Designing a minibinder against an Actinomycetota glutamine amidotransferase

A phenylalanine on a helix marked the hydrophobic side of the binding site on the target, a glutamine amidotransferase from Actinomycetota. Nearby, a strand ran into a glycine-rich loop. The binder was a 74-residue miniprotein.

Target sequence: MLLPPQPVDTGIVGSLLDGLHALVITGGYDLDPAGYGQRPHPSTDAPRTDRDAWEFALLRGALQRGLPVLGICRGAQVLNVAFGGTLHQHLPDVLGHGGHRAGNGVFSTLPVRTVAGTRLAALLGETVDAPCYHHQAIDKVGDGLVVSAWDPDGVVEAVELPGDAFVLAVQWHPEQSLHDLRLFTAIVDAARSYAGVAR

Starting binder: RVYVVEVNGRRYYIYVEDGIITIRNENGTVLLVLRVPDDDVVVEIVIIDDDDDPDHIGAILIRIRSADDDDDDR

Predicted structure:
Amino acid sequence: MLLPPQPVDTGIVGSLLDGLHALVITGGYDLDPAGYGQRPHPSTDAPRTDRDAWEFALLRGALQRGLPVLGICRGAQVLNVAFGGTLHQHLPDVLGHGGHRAGNGVFSTLPVRTVAGTRLAALLGETVDAPCYHHQAIDKVGDGLVVSAWDPDGVVEAVELPGDAFVLAVQWHPEQSLHDLRLFTAIVDAARSYAGVAR
Amino acid sequence: RVYVVEVNGRRYYIYVEDGIITIRNENGTVLLVLRVPDDDVVVEIVIIDDDDDPDHIGAILIRIRSADDDDDDR
Repeated sequence: MLLPPQPVDTGIVGSLLDGLHALVITGGYDLDPAGYGQRPHPSTDAPRTDRDAWEFALLRGALQRGLPVLGICRGAQVLNVAFGGTLHQHLPDVLGHGGHRAGNGVFSTLPVRTVAGTRLAALLGETVDAPCYHHQAIDKVGDGLVVSAWDPDGVVEAVELPGDAFVLAVQWHPEQSLHDLRLFTAIVDAARSYAGVAR
Repeated sequence: RVYVVEVNGRRYYIYVEDGIITIRNENGTVLLVLRVPDDDVVVEIVIIDDDDDPDHIGAILIRIRSADDDDDDR
């Protein structure tokens, strides 16, 4: 089923989510900094306010229902901002290097460490070699979220919402590691449990 | 098996092989991967369009159903 970009409509969001069992928010252009109380940095993409509104509406509706949520790259930032967090709009200004976005379409593999006792650590173990391609990252962690992974520079690489519902986001691109499908297996398993469909 | 899905004039290629669903753009870039947990369920995908960025899908909604003999979903 296809839904083109459109102005947010709470009736459509509700009807859509009531028939579905998980939400995945993937990568994309940068979020509008106004959504986390900042003026645009020169390196931040021009805002896509209709897309931002749709993704926040889908996420809010999913959270209200206990729907499984997986965020990827931009999706981690959307989750963080939805909980009142903020972003570093341009990591090179913060870190002094561009190691998280090496070049046009080229992923940098970084060693990421998970936080013991988190859902992410249970899924991925202590460490993961993460394909990274991003120039923004989580700054202030949103209220109620916990950091579940860090990189060697102290950049937040994952956040999750503690509790029974599957709500987890990673800043890297797990879809680029075709040998490691554990996160994608996990979101489908969570959707199956939400739907009440036996294994 | 390959399915072609058009979203606002852009084509996405959905590969299904050995219980793995892979979504690629027209350039072959991997946009998402999903693993079907076993043969007794069907995973349905709803794509929320991102027509401004061909390298991203935006959002995906997942529906799970029990597999049965009357299942004609593609």

All structures and binding effects described here were computed, and none was measured in a laboratory. Each trial applied one or more replacements to the baseline, meaning the best design up to that point.

Trial 1. V41I altered a valine in the binder's fifth strand that rested against target Arg192. Predicted affinity increased, and the variant became the baseline. Ile41 kept that contact, while binder Pro37 gained target Thr185 and contacts with target Leu3 and Pro5 disappeared. The extra carbon may have fitted the arginine's aliphatic stem better.

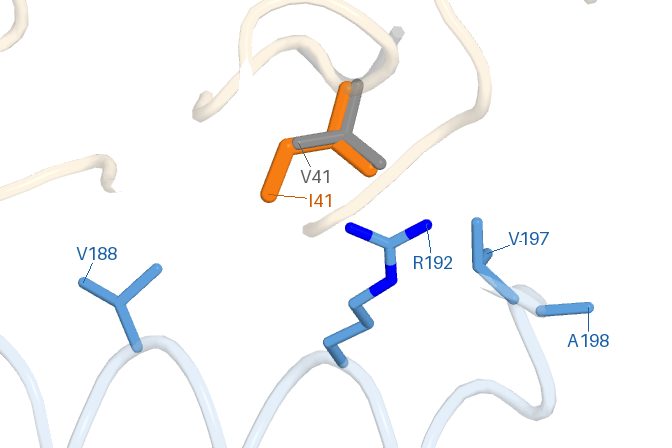
V41I near target Val188, Arg192 and Val197, with the old side chain gray, the new one orange and target residues blue. Throughout, dashed lines are the polar contacts of just the one model drawn; only those that persist from model to model count as bonds in the text.

Trial 2. L31G and D50L replaced a leucine that grazed target Glu175 and a loop aspartate lying against target Arg51. The variant was about level by the score and was not kept. Leu50 added target Trp54 and Glu55, while binder Val30 lost target Leu178. Gains and losses may have cancelled.

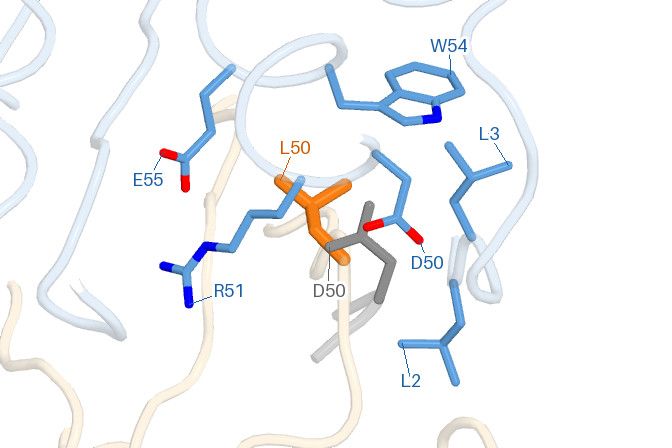
D50L beside target Arg51, Trp54 and Glu55.

Trial 3. V7I enlarged a first-strand valine that touched target Leu2. Predicted affinity hardly moved, and the baseline stood. Ile7 met the same leucine, apparently with little use for its added bulk.

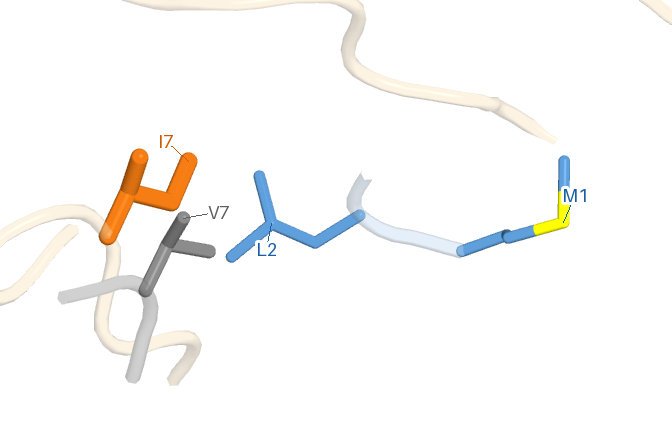
V7I with target Met1 and Leu2.

Trial 4. H56L, R63Q and I64E came together. Binder His56 had lain over target Gly27 and Gly28, and Arg63 against target Leu20. Ile64 had touched target Ala191, Arg192 and Val197, its backbone hydrogen-bonded to His21. The variant was far less likely to bind, by the model, and was dropped. It could not be placed reliably, so its contacts were unknown. A charge in the largely nonpolar surroundings of position 64 was one possible cause.

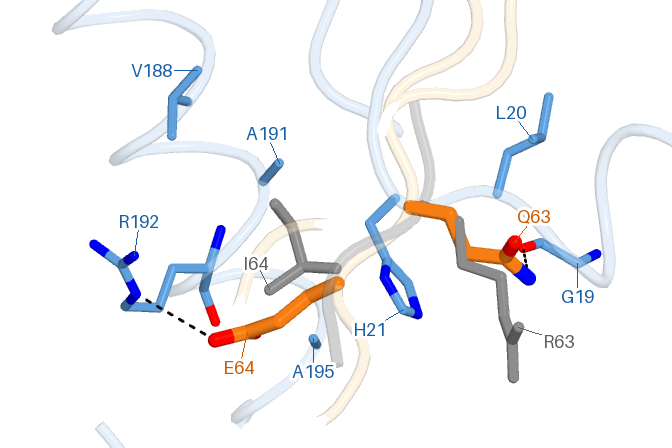
I64E and R63Q near target Leu20, His21, Ala191 and Arg192.

Trial 5. R63A shortened the sixth-strand arginine resting on target Leu20. This was predicted to destabilize the complex greatly, so Arg63 stayed. Ala63 still touched Leu20, but binder Val33 lost target Glu175 and Phe184, and binder Pro37 lost target Thr185. Local contacts did not explain this, although alanine's weak strand preference may have unsettled the binder.

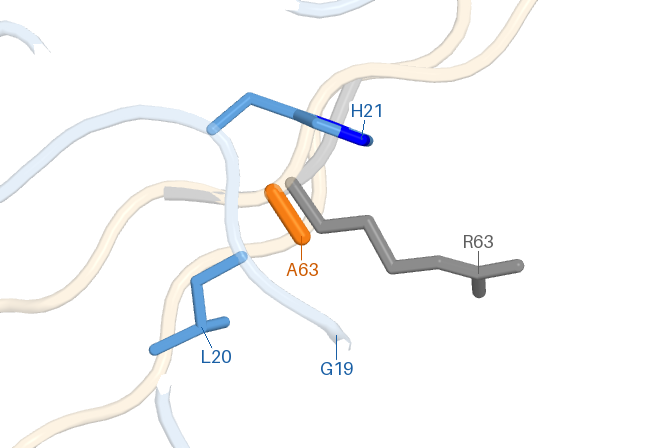
R63A beside target Gly19, Leu20 and His21.

Trial 6. V7M, I48Y and I60M changed strand residues that respectively touched target Leu2, touched Leu58 and paired with the backbone of Val24. Predicted affinity was essentially unchanged, and none was retained. Met7 added target Pro4, Tyr48 reached target Leu3, Pro4, Leu16 and Trp54, and Met60 leaned on target Val24. Broader contact alone seemed insufficient.

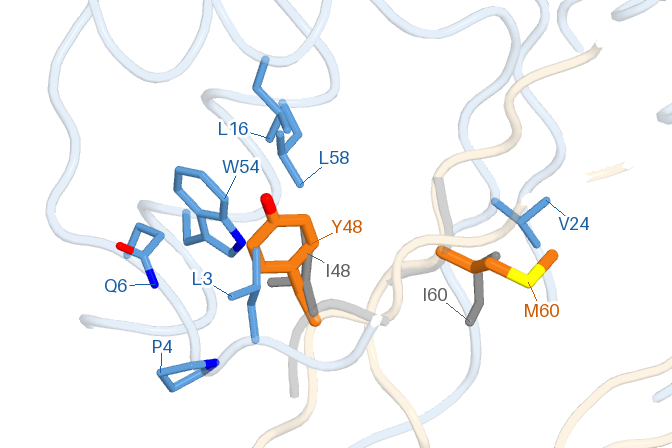
I48Y and I60M among target Leu3, Pro4, Leu16, Val24 and Trp54.

Trial 7. D49P, G58S and I64V were combined. Binder Asp49 had skimmed target Leu3, Gly58 had paired with the backbone of target Thr26, and Ile64 had sat against target Ala191, Arg192 and Val197. The set was predicted to stabilize the complex and entered the baseline. Ser58 kept the pairing and added a hydrogen bond to target Glu55, Val64 gave up Val197, and Pro49 had no lasting contact. Binder Leu32 also reached target Val24. The serine's bond plausibly helped, but its contribution was not isolated.

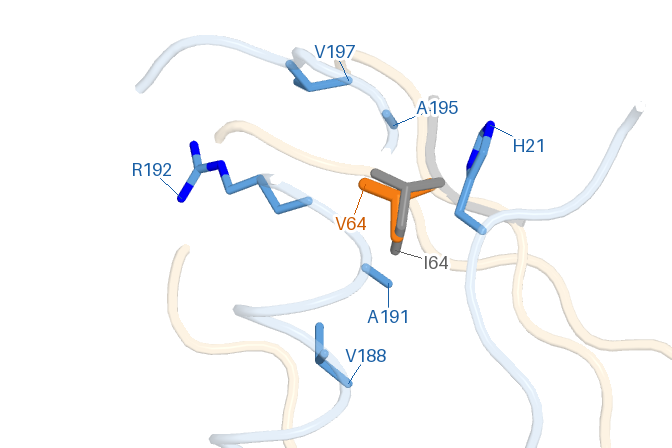
I64V near target His21, Ala191, Arg192 and Val197.

Trial 8. L32I and I48E replaced a fourth-strand leucine seated on target Val24 and Phe184 and an isoleucine brushing target Trp54 and Leu58. Inferior by the score, the pair was discarded. Ile32 lost Val24. Glu48 hydrogen-bonded to Trp54 but lay near target Glu55, which lost its bond to binder Ser58. Charge repulsion or the altered branching at position 32 could have been responsible.

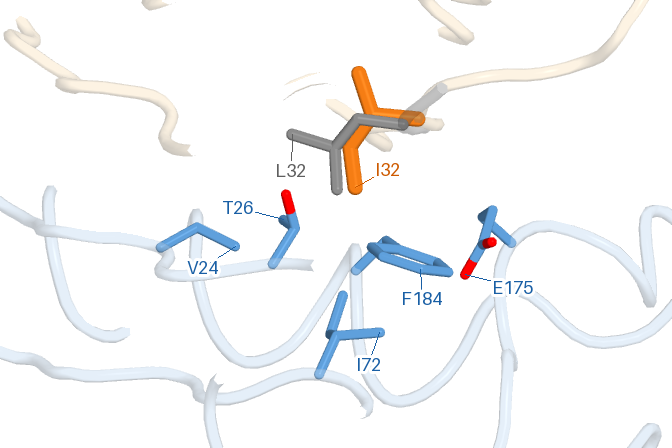
L32I with target Val24, Ile72 and Phe184.

Trial 9. V46E and I60L changed a valine at the fringe of target Leu20 and the isoleucine paired with target Val24. By the model, this design was more likely to bind, and it became the baseline. Glu46 had no persistent partner, and Leu60 kept the backbone pairing. Some contacts elsewhere were lost and none gained, leaving the improvement unexplained.

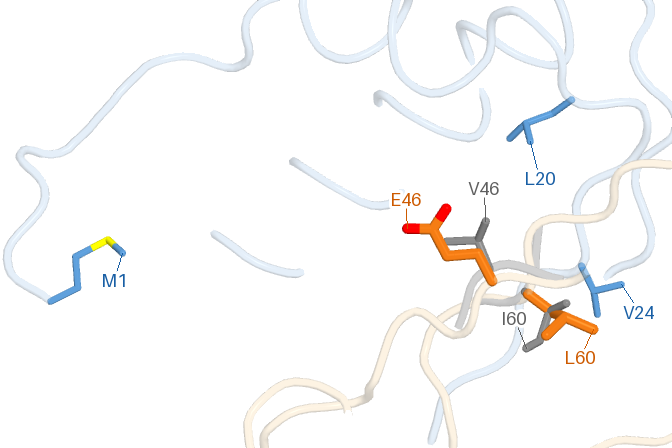
I60L and V46E near target Met1, Leu20 and Val24.

Trial 10. V7I, V30I and I57L were applied together. Binder Val7 by then had no steady contact, Val30 touched target Glu175 and bonded through its backbone to Gln176, and Ile57 paired with the backbone of target Gly27. Predicted affinity stayed about the same, and the baseline was kept. Ile30 added target Leu178 and Leu57 preserved the pairing, while binder Asp50 lost a hydrogen bond to target Gly28. These conservative replacements seemed tolerated.

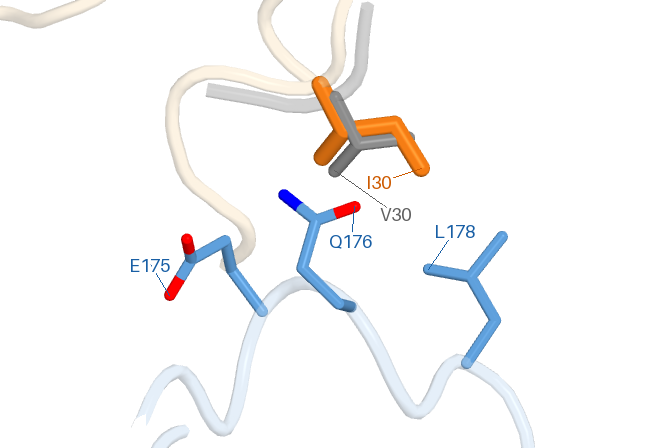
V30I beside target Glu175, Gln176 and Leu178.

Trial 11. L32F, L34V and D50F spanned both sides of the site. Binder Leu32 had touched target Val24 and Phe184, Leu34 had touched target Val188, and Asp50 had formed a salt bridge with target Arg51 and a hydrogen bond to the Gly28 backbone. Predicted affinity decreased sharply, and the set was rejected. Phe32 added target Ile72 and Val34 kept Val188, while Phe50 traded both polar bonds for packing against target Gly28, Tyr29 and Arg51. Binder Ile57 lost its pairing with target Gly27. Aromatic crowding or the missing polar bonds may have caused the decline.

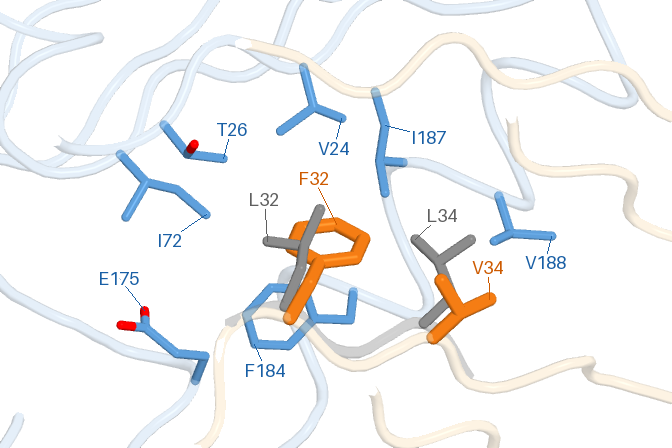
L32F and L34V among target Val24, Ile72, Phe184 and Val188.

Trial 12. V33I enlarged a valine set among target Glu175, Leu181 and Phe184, and L60I restored isoleucine opposite target Val24. The pair was predicted to destabilize the complex and was not adopted. Both residues kept their partners, though binder Asp50 lost its bond to target Gly28. Together with trial 9, this suggested a preference for leucine over isoleucine at position 60, but crowding at 33 was also possible.

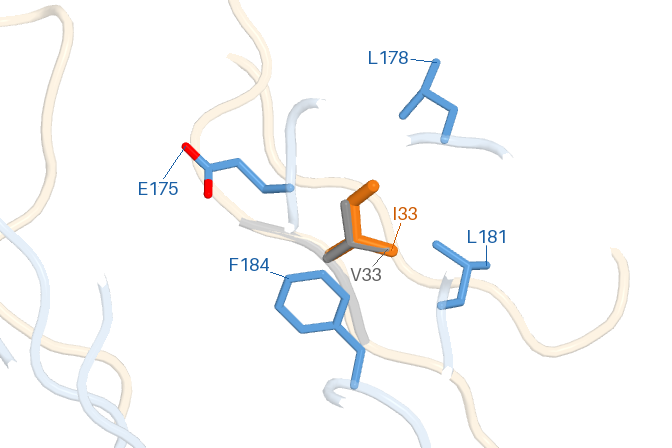
V33I with target Glu175, Leu181 and Phe184.

Trial 13. D52Y, L61M and R63T were made at once. Binder Asp52 had engaged target Tyr29 and formed a salt bridge with Arg48, Leu61 had rested on target Leu20, and Arg63 had only brushed target Gly19 and His21. The variant was about as likely to bind, by the model, and was set aside. Tyr52 lost the salt bridge but lay against target Tyr29, Arg48 and Arg51 and hydrogen-bonded to the target's Asp50. Met61 added target Leu16 and Leu58, and Thr63 met Leu20. New packing may have offset the lost charge, and strand-favoring threonine may have served where alanine had not.

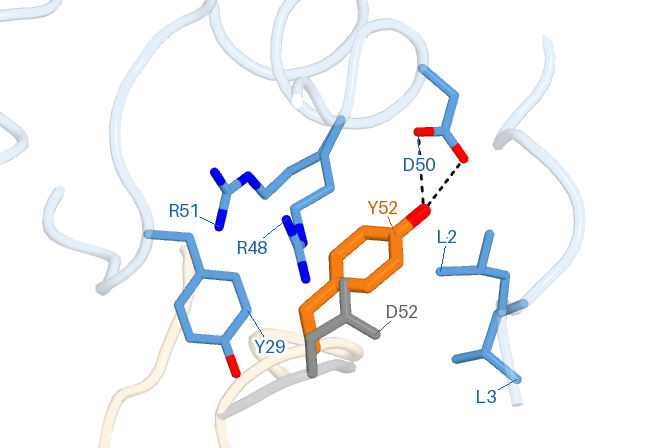
D52Y near target Tyr29, Arg48, Asp50 and Arg51.

Trial 14. V7I was tried alone on the newer baseline, where Val7 lacked a regular target partner. The score did not separate the designs, so valine remained. Ile7 reached target Leu2, a contact that was probably too peripheral to matter.

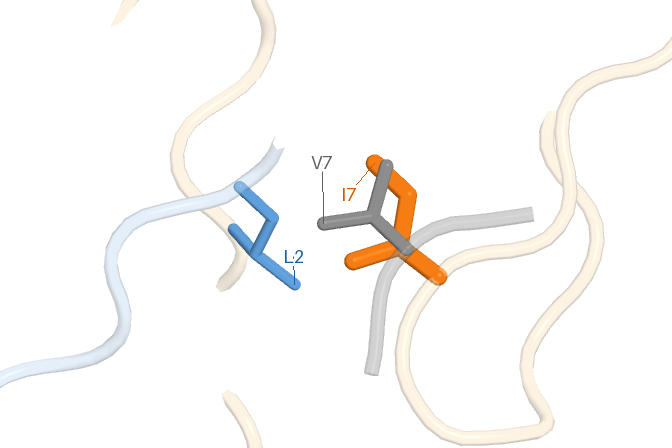
V7I beside target Leu2.

Trial 15. I57N put an amide in place of the loop isoleucine whose backbone paired with target Gly27. The variant was far inferior by the score and was discarded. Asn57 hydrogen-bonded to target Thr26 instead, and binder Leu32, Val33 and Pro37 lost target Val24, Phe184 and Val188 respectively, although binder Leu34 gained Phe184. The polar side chain may have pulled the loop out of register and shifted the hydrophobic face.

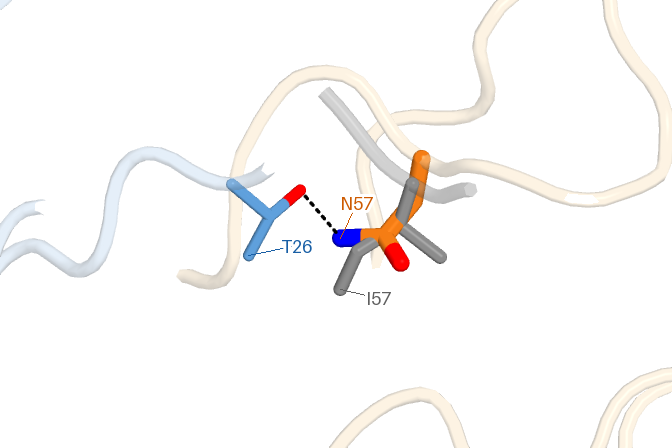
I57N beside target Thr26.

Trial 16. V7I and I57L replaced the unengaged valine and the same isoleucine opposite target Gly27. Little change in the complex's stability was predicted, and the baseline stood. Ile7 touched target Leu2, and Leu57 retained the backbone bond, consistent with either aliphatic side chain supporting the loop.

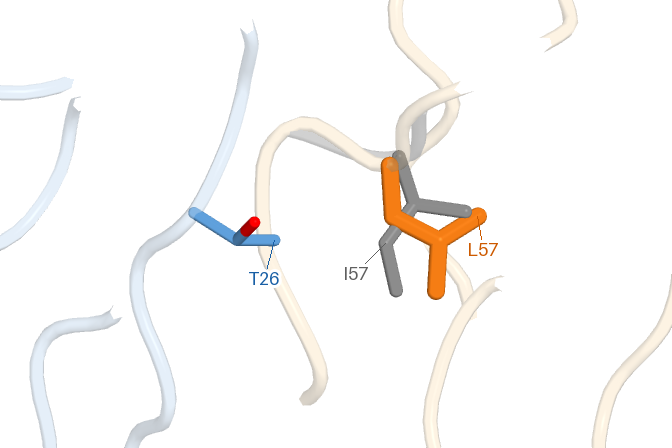
I57L beside target Thr26.

Trial 17. V7I and T22I altered residues in the first and third strands, neither in steady contact with the target. Predicted affinity was about the same, and neither was kept. Ile7 stayed unengaged, while Ile22 reached target Leu178. As in trial 10, covering that leucine appeared to add little.

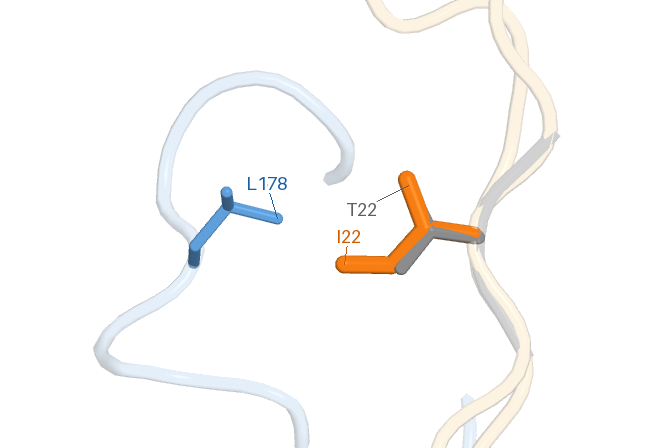
T22I beside target Leu178.

The best design overall came from trial 9 and carried V41I, V46E, D49P, G58S, I60L and I64V. By the model, it was far more likely to bind than the starting binder, and its interface was predicted with confidence.

Final binder: RVYVVEVNGRRYYIYVEDGIITIRNENGTVLLVLRVPDDDIVVEIEIIPDDDDPDHISALLIRVRSADDDDDDR

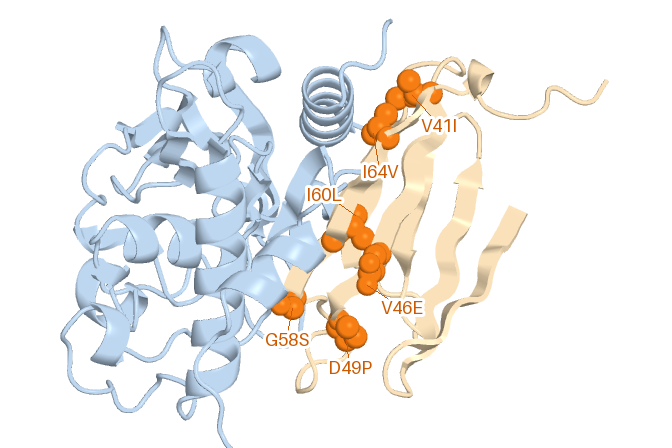
The final complex, with the target pale blue, the binder pale orange and side chains that differ from the start as orange spheres.

The predictions favored a binder whose backbone at positions 57, 58, 60, 62 and 64 hydrogen-bonded along the target from Gly27 to His21. Isoleucine or leucine suited position 57, and arginine or possibly threonine suited 63. Ser58, Leu60 and Val64 belonged to favorable combinations but were never tested singly. On the helical side, aliphatic Leu32, Val33 and Leu34 covered the target's Phe184 and Val188 patch, and isoleucine was preferred to valine at 41, against target Arg192. Binder Asp38, Asp50 and Asp52 met target Arg192, Arg51 and Arg48, although Leu50 and Tyr52 were tolerated in combinations.

The predictions most clearly disfavored asparagine at 57 and alanine at 63. Combined replacements also cautioned against glutamate at 48 or 64, phenylalanine at 50, and larger or differently branched side chains at 32 and 33. Extra packing on the target's N-terminus or Leu178 brought no predicted benefit.